# Designing a minibinder against an ESX-1 secretion-associated protein

The starting design was a 63-residue minibinder whose two helices lay against a largely helical surface of an ESX-1 secretion-associated protein from Amycolatopsis. All structures and binding effects described here were computed and would need testing by experiment.

Target sequence: MSLPDPFDPGPGQGYHVYPEKLRAAADTIAEAAGLLQNFAIVDLANVALGPYDLGLPGTATNLMPGLNGLGTVDRYNAAIDTIQRITAENSTQLAVLSAALGKAANHYEQLDQEAYERMKKLEGEIK

Starting binder sequence: MSFILREVKDIVKNTPMTLVSPITYFTSDDDEGGSAFSTFFEKIFKKLGKILDKILDRVSDTL

The binder's first helix ran from Ile4, against target Leu101, past Ile11, against target Asn90, Gln93 and Leu94, to Phe26, against target Arg75 and Tyr76. Its second helix ran back alongside, laying Phe41, Ile44, Leu48 and Ile55 on a mostly hydrophobic surface. Binder Lys47 and Arg58 formed salt bridges with target Asp43 and Glu31, respectively.

Each mutant was compared with the parent sequence, meaning the best design up to that point. Residues below belong to the binder unless labelled as the target's.

Mutant 1. Serine in place of Glu32, threonine in place of Ile44 and asparagine in place of Leu63 gave a predicted loss, and the mutant was dropped. It could not be placed reliably on the target. Of the replaced residues, only Ile44 had made substantial contact, with target Leu44, so a smaller, polar side chain there was a plausible cause.

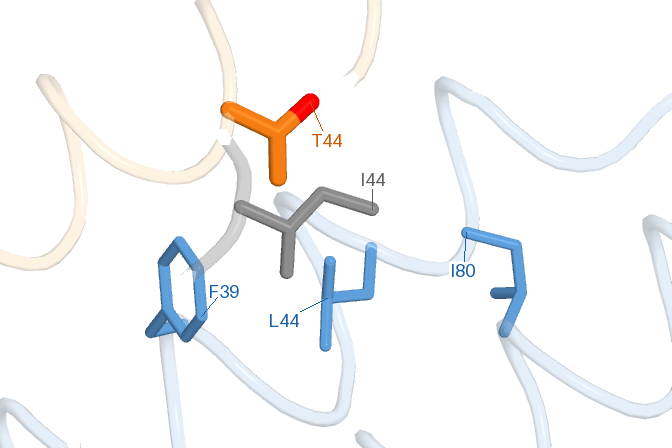
Threonine in place of Ile44 near target Phe39, Leu44 and Ile80, with the old side chain gray, the new one orange and target residues blue. Throughout, dashed lines are the polar contacts of just the one model drawn; the text goes by what most predictions agree on, which may be fewer bonds.

Mutant 2. With glutamine in place of Phe26 and lysine in place of Gly33, predicted binding was essentially unchanged, and the parent sequence stayed. Phe26 had rested on target Arg75 and Tyr76, while Gly33 had no lasting contact. The mutant's position was uncertain, making this weak evidence that the ring was dispensable.

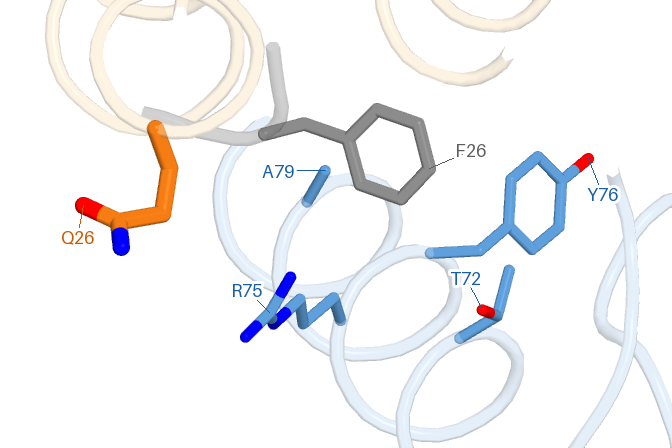
Glutamine in place of Phe26, overlaid on the earlier pose, with target Thr72, Arg75, Tyr76 and Ala79.

Mutant 3. Glutamate in place of Pro22 and alanine in place of Glu32 brought a predicted gain, and both were kept. Pro22 had touched target Ala79, Thr82 and Ile83; the glutamate lay against target Thr82 and Ile86 and formed a salt bridge with target Arg85. Removing proline may also have steadied the first helix by restoring a backbone hydrogen-bond donor. Loop position 32 had no stable contact before or after.

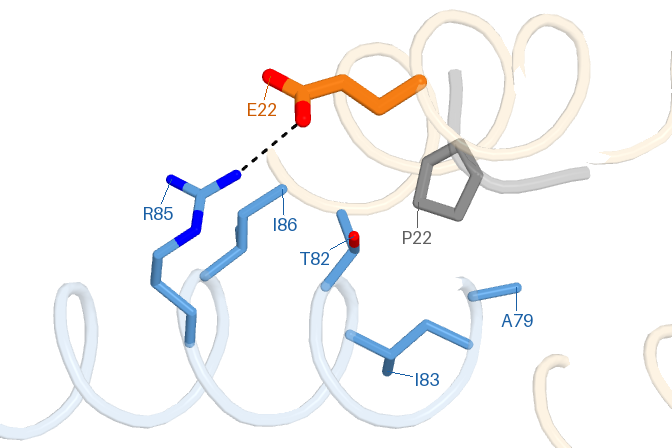
Glutamate in place of Pro22, with target Ala79, Thr82, Ile83, Arg85 and Ile86.

Mutant 4. Glutamate in place of Met1 and alanine in place of Phe41 led to a predicted loss and were discarded. No dependable pose emerged. Met1 had touched target Tyr15, Lys21 and Leu22, and Phe41 had covered target Tyr76, Ala79 and Ile83. Alanine could hardly fill a ring's space, though either mutation might have contributed.

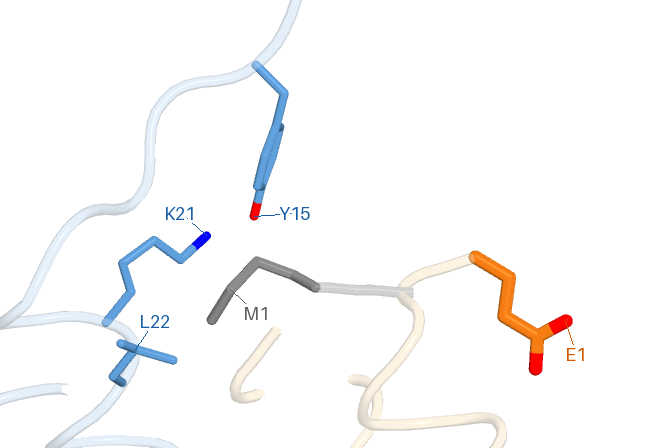
Glutamate in place of Met1, overlaid on the earlier pose, with target Tyr15, Lys21 and Leu22.

Mutant 5. Leucine in place of Ile4 and proline in place of Val12 produced a large predicted loss, and neither was kept. The binder's placement became uncertain. Ile4 had met target Leu101, and Val12 had only grazed target Leu94. Proline interrupts helical hydrogen bonding, making it a likelier culprit than the conservative leucine.

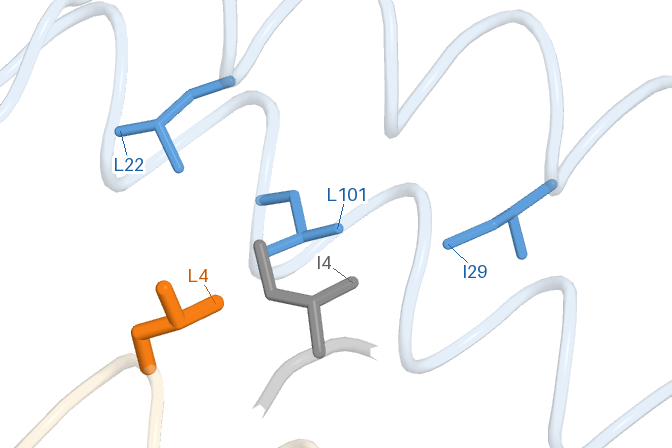
Leucine in place of Ile4, overlaid on the earlier pose, with target Leu22, Ile29 and Leu101.

Mutant 6. Isoleucine in place of Leu19, leucine in place of Phe40 and arginine in place of Lys47 yielded a predicted gain and entered the parent sequence. Each kept its partners: target Ile83 and Ile86 for position 19, target Tyr76 for 40, and target Phe39 and Asp43 for 47. Elsewhere, Ile44 reached target Val47, Ile51 reached target Leu35, and Asp31 paired with target Arg75, suggesting a subtly better overall fit.

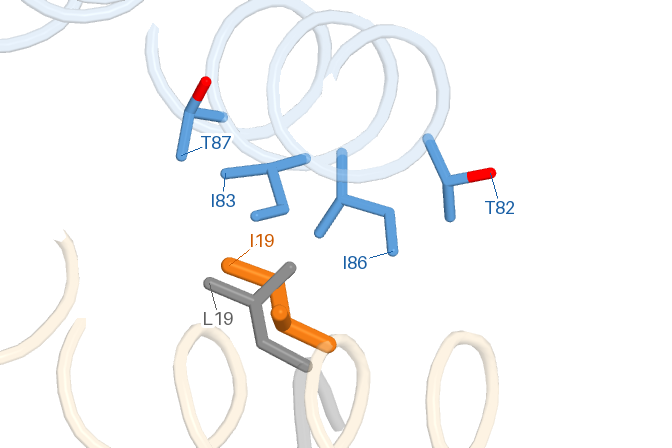
Isoleucine in place of Leu19, with target Thr82, Ile83, Ile86 and Thr87.

Mutant 7. For leucine in place of Phe45 and phenylalanine in place of Leu48, the result was a predicted gain, and both were carried forward. Leu48 had touched target Phe39; the larger ring also reached target Leu36, probably filling this hydrophobic patch better. Position 45 remained without steady contact. Along the first helix, Ile11's backbone and Thr15 gained hydrogen bonds to target Asn90 and Thr87, respectively, while Glu22 left target Arg85.

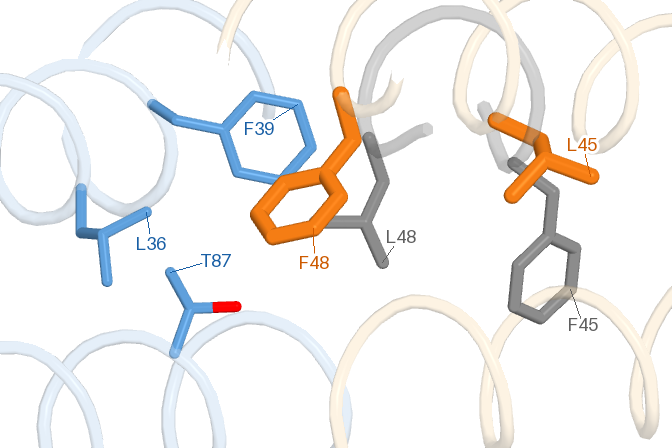
Phenylalanine in place of Leu48 and leucine in place of Phe45, with target Leu36, Phe39 and Thr87.

Mutant 8. Glutamine in place of Ile4, phenylalanine in place of Tyr25 and valine in place of Ala32 were set aside after a predicted loss. Positions 4 and 25 still touched target Leu101 and Arg75, respectively, and position 32 stayed free. A polar amide may have suited the target leucine poorly, and Phe41 also slipped off target Ile80.

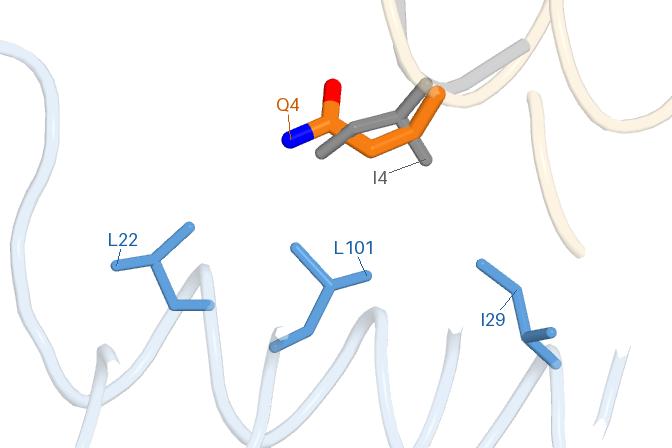
Glutamine in place of Ile4, with target Leu22, Ile29 and Leu101.

Mutant 9. Tryptophan in place of Val8, lysine in place of Tyr25 and valine in place of Ile44 caused a large predicted loss and were rejected. Each gave up a partner: target Leu94 for position 8, target Arg75 for 25 and target Val47 for 44. Tryptophan may have been too bulky, valine too short, and lysine repelled by the arginine. Glu22's salt bridge, by then with target Arg75, also broke.

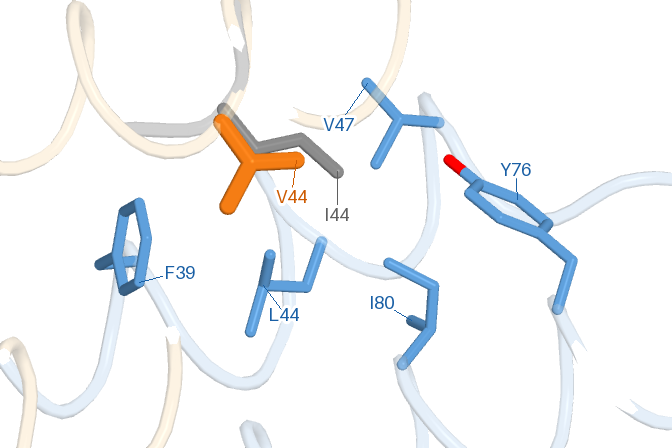
Valine in place of Ile44, with target Phe39, Leu44, Val47, Tyr76 and Ile80.

Mutant 10. Serine in place of Met1 and leucine in place of Phe41 gave a large predicted loss, leaving the parent sequence in place. Serine lost methionine's contact with target Leu22. Leucine retained target Tyr76 and Ala79 but missed target Ile80 and Ile83, and the binder shifted. As in mutant 4, this suggested a need for the ring, but Met1 had changed both times.

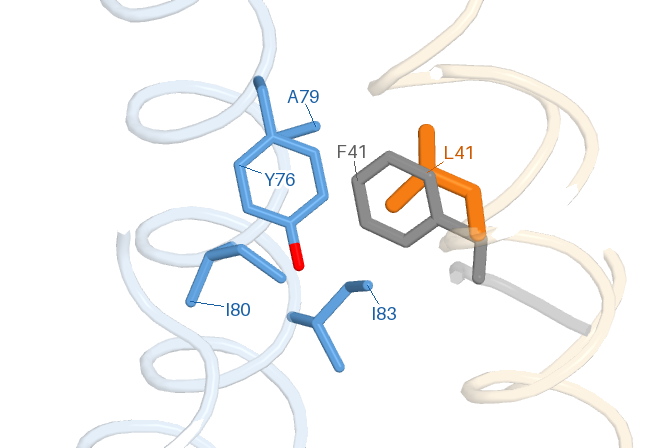
Leucine in place of Phe41, with target Tyr76, Ala79, Ile80 and Ile83.

Mutant 11. With arginine in place of Thr18 and valine in place of Ile19 came a large predicted loss, so neither was retained. Both kept their contacts, with target Ile86 and Ile83 respectively, and arginine added a salt bridge to target Glu89. However, Val8 and Val12 left target Leu94, and Ile11's backbone lost its bond to target Asn90. The new ion pair apparently could not offset a poorly seated helix.

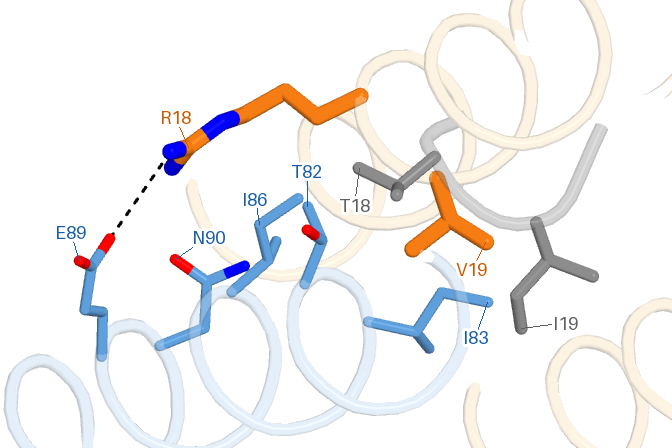
Arginine in place of Thr18 and valine in place of Ile19, with target Thr82, Ile83, Ile86, Glu89 and Asn90.

Mutant 12. Tyrosine in place of Ile11, lysine in place of Glu22 and histidine in place of Phe48 were discarded after a large predicted loss. No reliable pose was found. Tyrosine may have crowded target Asn90, Gln93 and Leu94, lysine reversed the charge facing target Arg75, and histidine offered a more polar ring to target Leu36 and Phe39. Their effects could not be separated.

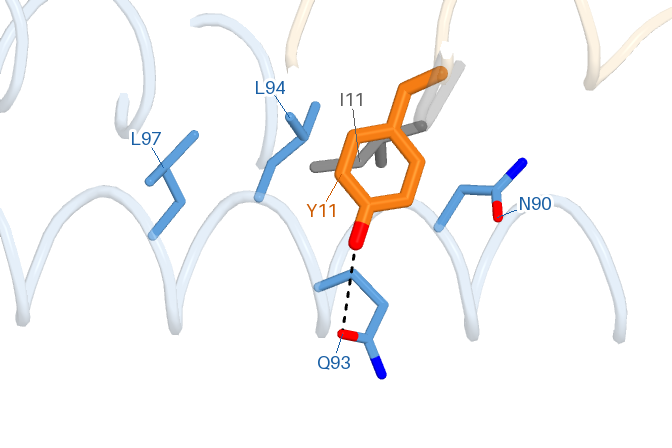
Tyrosine in place of Ile11, with target Asn90, Gln93, Leu94 and Leu97.

Mutant 13. Leucine in place of Val12, lysine in place of Thr27 and lysine in place of Arg47 made little predicted difference and were not adopted. Position 12 traded target Leu94 for target Leu36, and position 27 had no steady contact either way. Lys47 left target Phe39 but preserved the salt bridge to target Asp43, suggesting that either positive residue could serve.

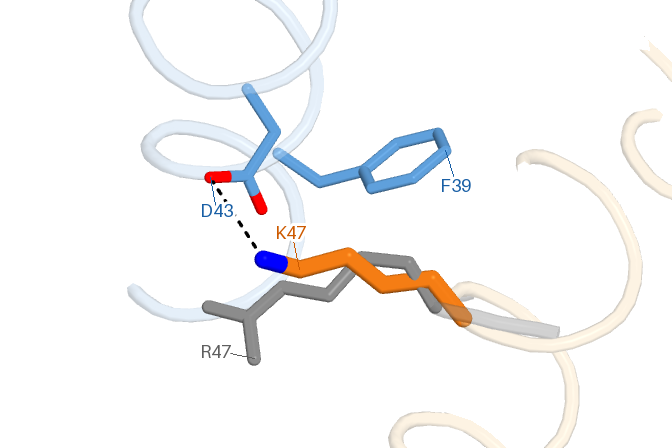
Lysine in place of Arg47, with target Phe39 and Asp43.

Mutant 14. Serine in place of Asp31, valine in place of Phe37 and serine in place of Thr62 delivered a predicted gain and joined the parent sequence. Position 31 remained marginal. Val37 kept target Tyr76 but lost target Thr72; Ser62 kept target Ala24 but lost target Ala25 and a hydrogen bond to target Thr28. These local losses did not explain the gain. Smaller side chains perhaps let the binder settle, since Asn14 now touched target Ile86 and hydrogen-bonded to target Asn90, and Leu40 reached target Leu49.

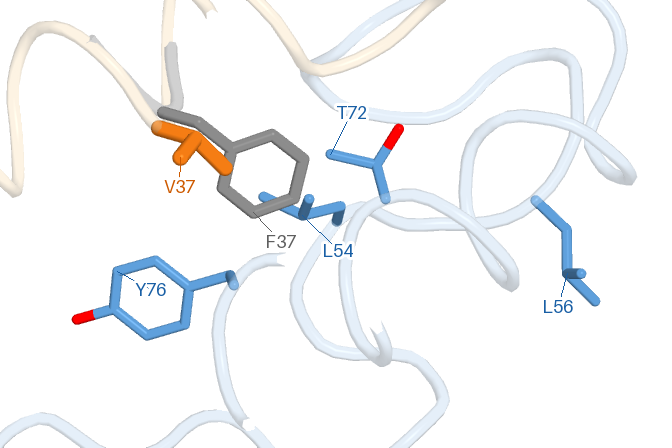
Valine in place of Phe37, with target Leu54, Leu56, Thr72 and Tyr76.

Mutant 15. Glutamine in place of Asn14 and methionine in place of Asp29 left predicted binding about level, and the parent sequence stood. Gln14 only brushed target Ile86 and Asn90, while Met29 brought a previously free loop position just within reach of target Thr72. Asn14's hydrogen bond therefore seemed inessential.

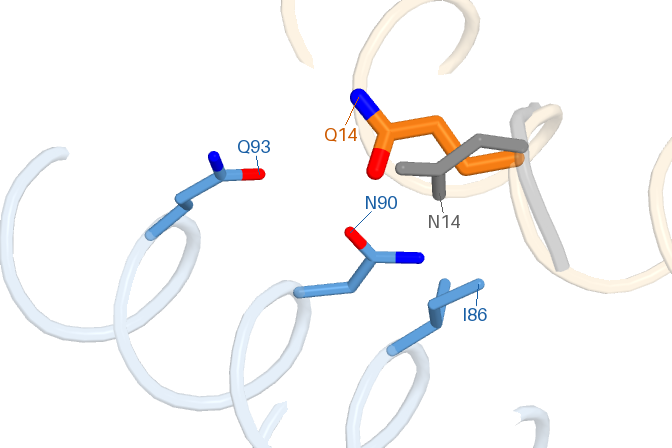
Glutamine in place of Asn14, with target Ile86, Asn90 and Gln93.

Mutant 16. Tyrosine in place of Phe26, glutamate in place of Arg58 and glutamine in place of Leu63 resulted in a large predicted loss and were dropped. The clearest suspect was Glu58, which turned a salt bridge with target Glu31 into a meeting of like charges. Position 26 also moved from target Arg75 to target Ala79, position 63 lost its faint contacts, and Glu22 parted from target Arg75.

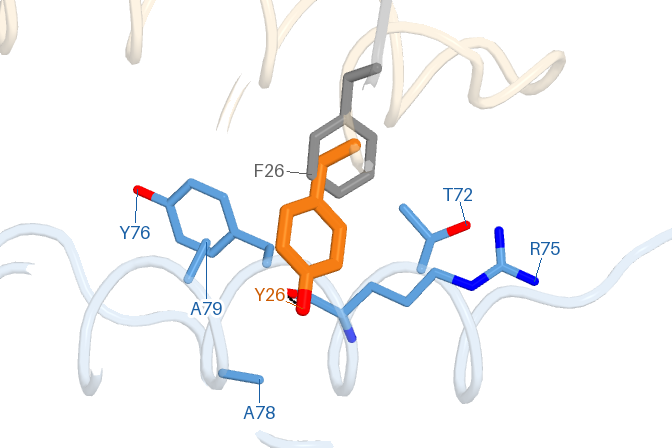
Tyrosine in place of Phe26, with target Thr72, Arg75, Tyr76, Ala78 and Ala79.

Mutant 17. For tyrosine in place of Asn14, leucine in place of Phe26 and leucine in place of Ser62, the predicted loss was large, and none was kept. Tyr14 merely skimmed target Ile86 and Asn90, while Leu26 stayed on target Arg75. Leu62 spread from target Ala24 onto target Ala25 and Thr28, yet Phe41 lost target Ile80 and Glu22 lost its salt bridge. Extra bulk at one end may have unseated the rest.

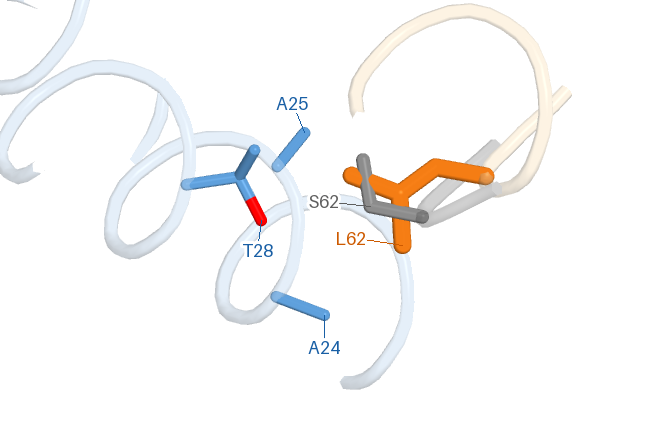
Leucine in place of Ser62, with target Ala24, Ala25 and Thr28.

Mutant 18. Serine in place of Thr15, asparagine in place of Ser31 and asparagine in place of Lys54 gave a large predicted loss and were rejected. Ser15 preserved the hydrogen bonds to target Thr87 and Asn90, and the other two positions remained peripheral. Ile44 left target Phe39 and Asn14 lost its partners, but the contacts did not clearly explain so great a loss.

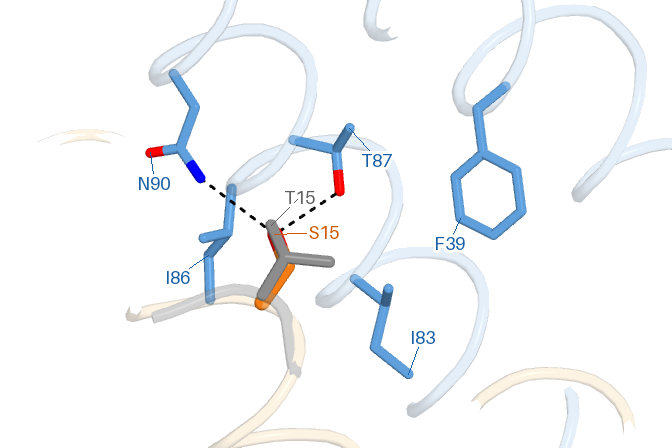
Serine in place of Thr15, with target Phe39, Ile83, Ile86, Thr87 and Asn90.

Mutant 19. Threonine in place of Ile11, alanine in place of Phe26 and glutamine in place of Leu63 brought a large predicted loss and were not kept. Thr11 retained the backbone bond to target Asn90 but fell short of target Leu97. Ala26 no longer reached target Arg75, and position 63 stayed marginal. Reduced hydrophobic coverage along the first helix was a plausible cause.

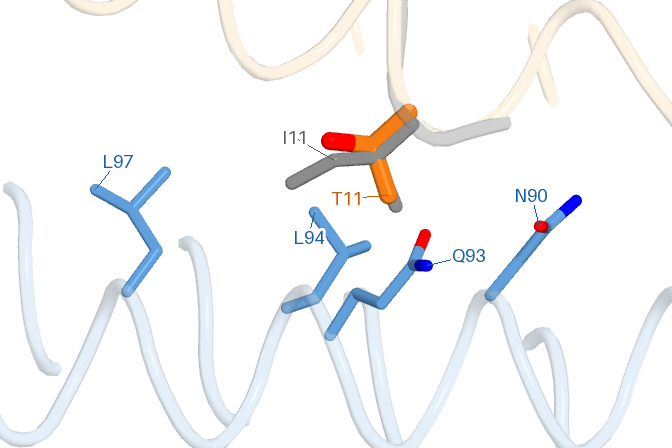
Threonine in place of Ile11, with target Asn90, Gln93, Leu94 and Leu97.

The best design was mutant 14, which also carried the mutations of mutants 3, 6 and 7. It showed a large predicted gain over the start and a confidently modelled interface.

Final binder sequence: MSFILREVKDIVKNTPMTIVSEITYFTSDDSAGGSAVSTLFEKILKRFGKILDKILDRVSDSL

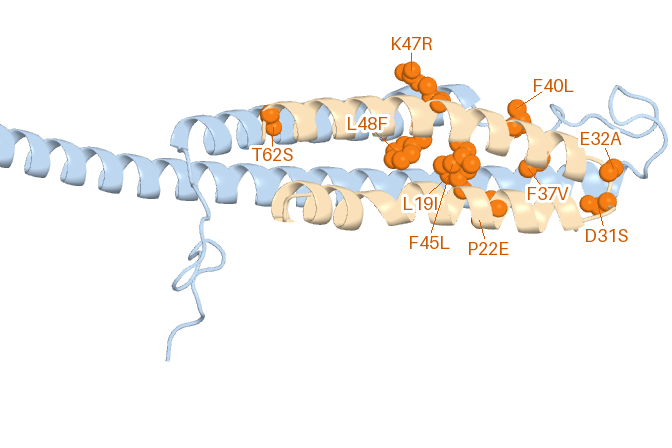
The final complex, with the target pale blue, the binder pale orange and side chains that differ from the start as orange spheres.

Because mutations always came in groups, the preferences of single positions remained inferences. On the second helix, the predictions favored a hydrophobic core: Phe41 over target Tyr76, Ala79, Ile80 and Ile83, Ile44 against target Phe39, Leu44 and Val47, and Phe48 against target Leu36 and Phe39. On the first, they favored aliphatic Ile4, Val8, Ile11 and Ile19 along target Leu101, Leu97, Leu94 and Ile83, with Thr15 hydrogen-bonded to target Thr87 and Asn90. Around these, they favored complementary charges: glutamate at 22 for target Arg75, arginine or lysine at 47 for target Asp43, and arginine at 58 for target Glu31. Small residues sufficed at 37 and 62.

The predictions argued against proline within the first helix, smaller or more polar residues in the hydrophobic core, large side chains at 8, 11, 18 or 62, and reversed charges at 22 or 58. They gave no reward for a new local contact when the helices lost their hold elsewhere.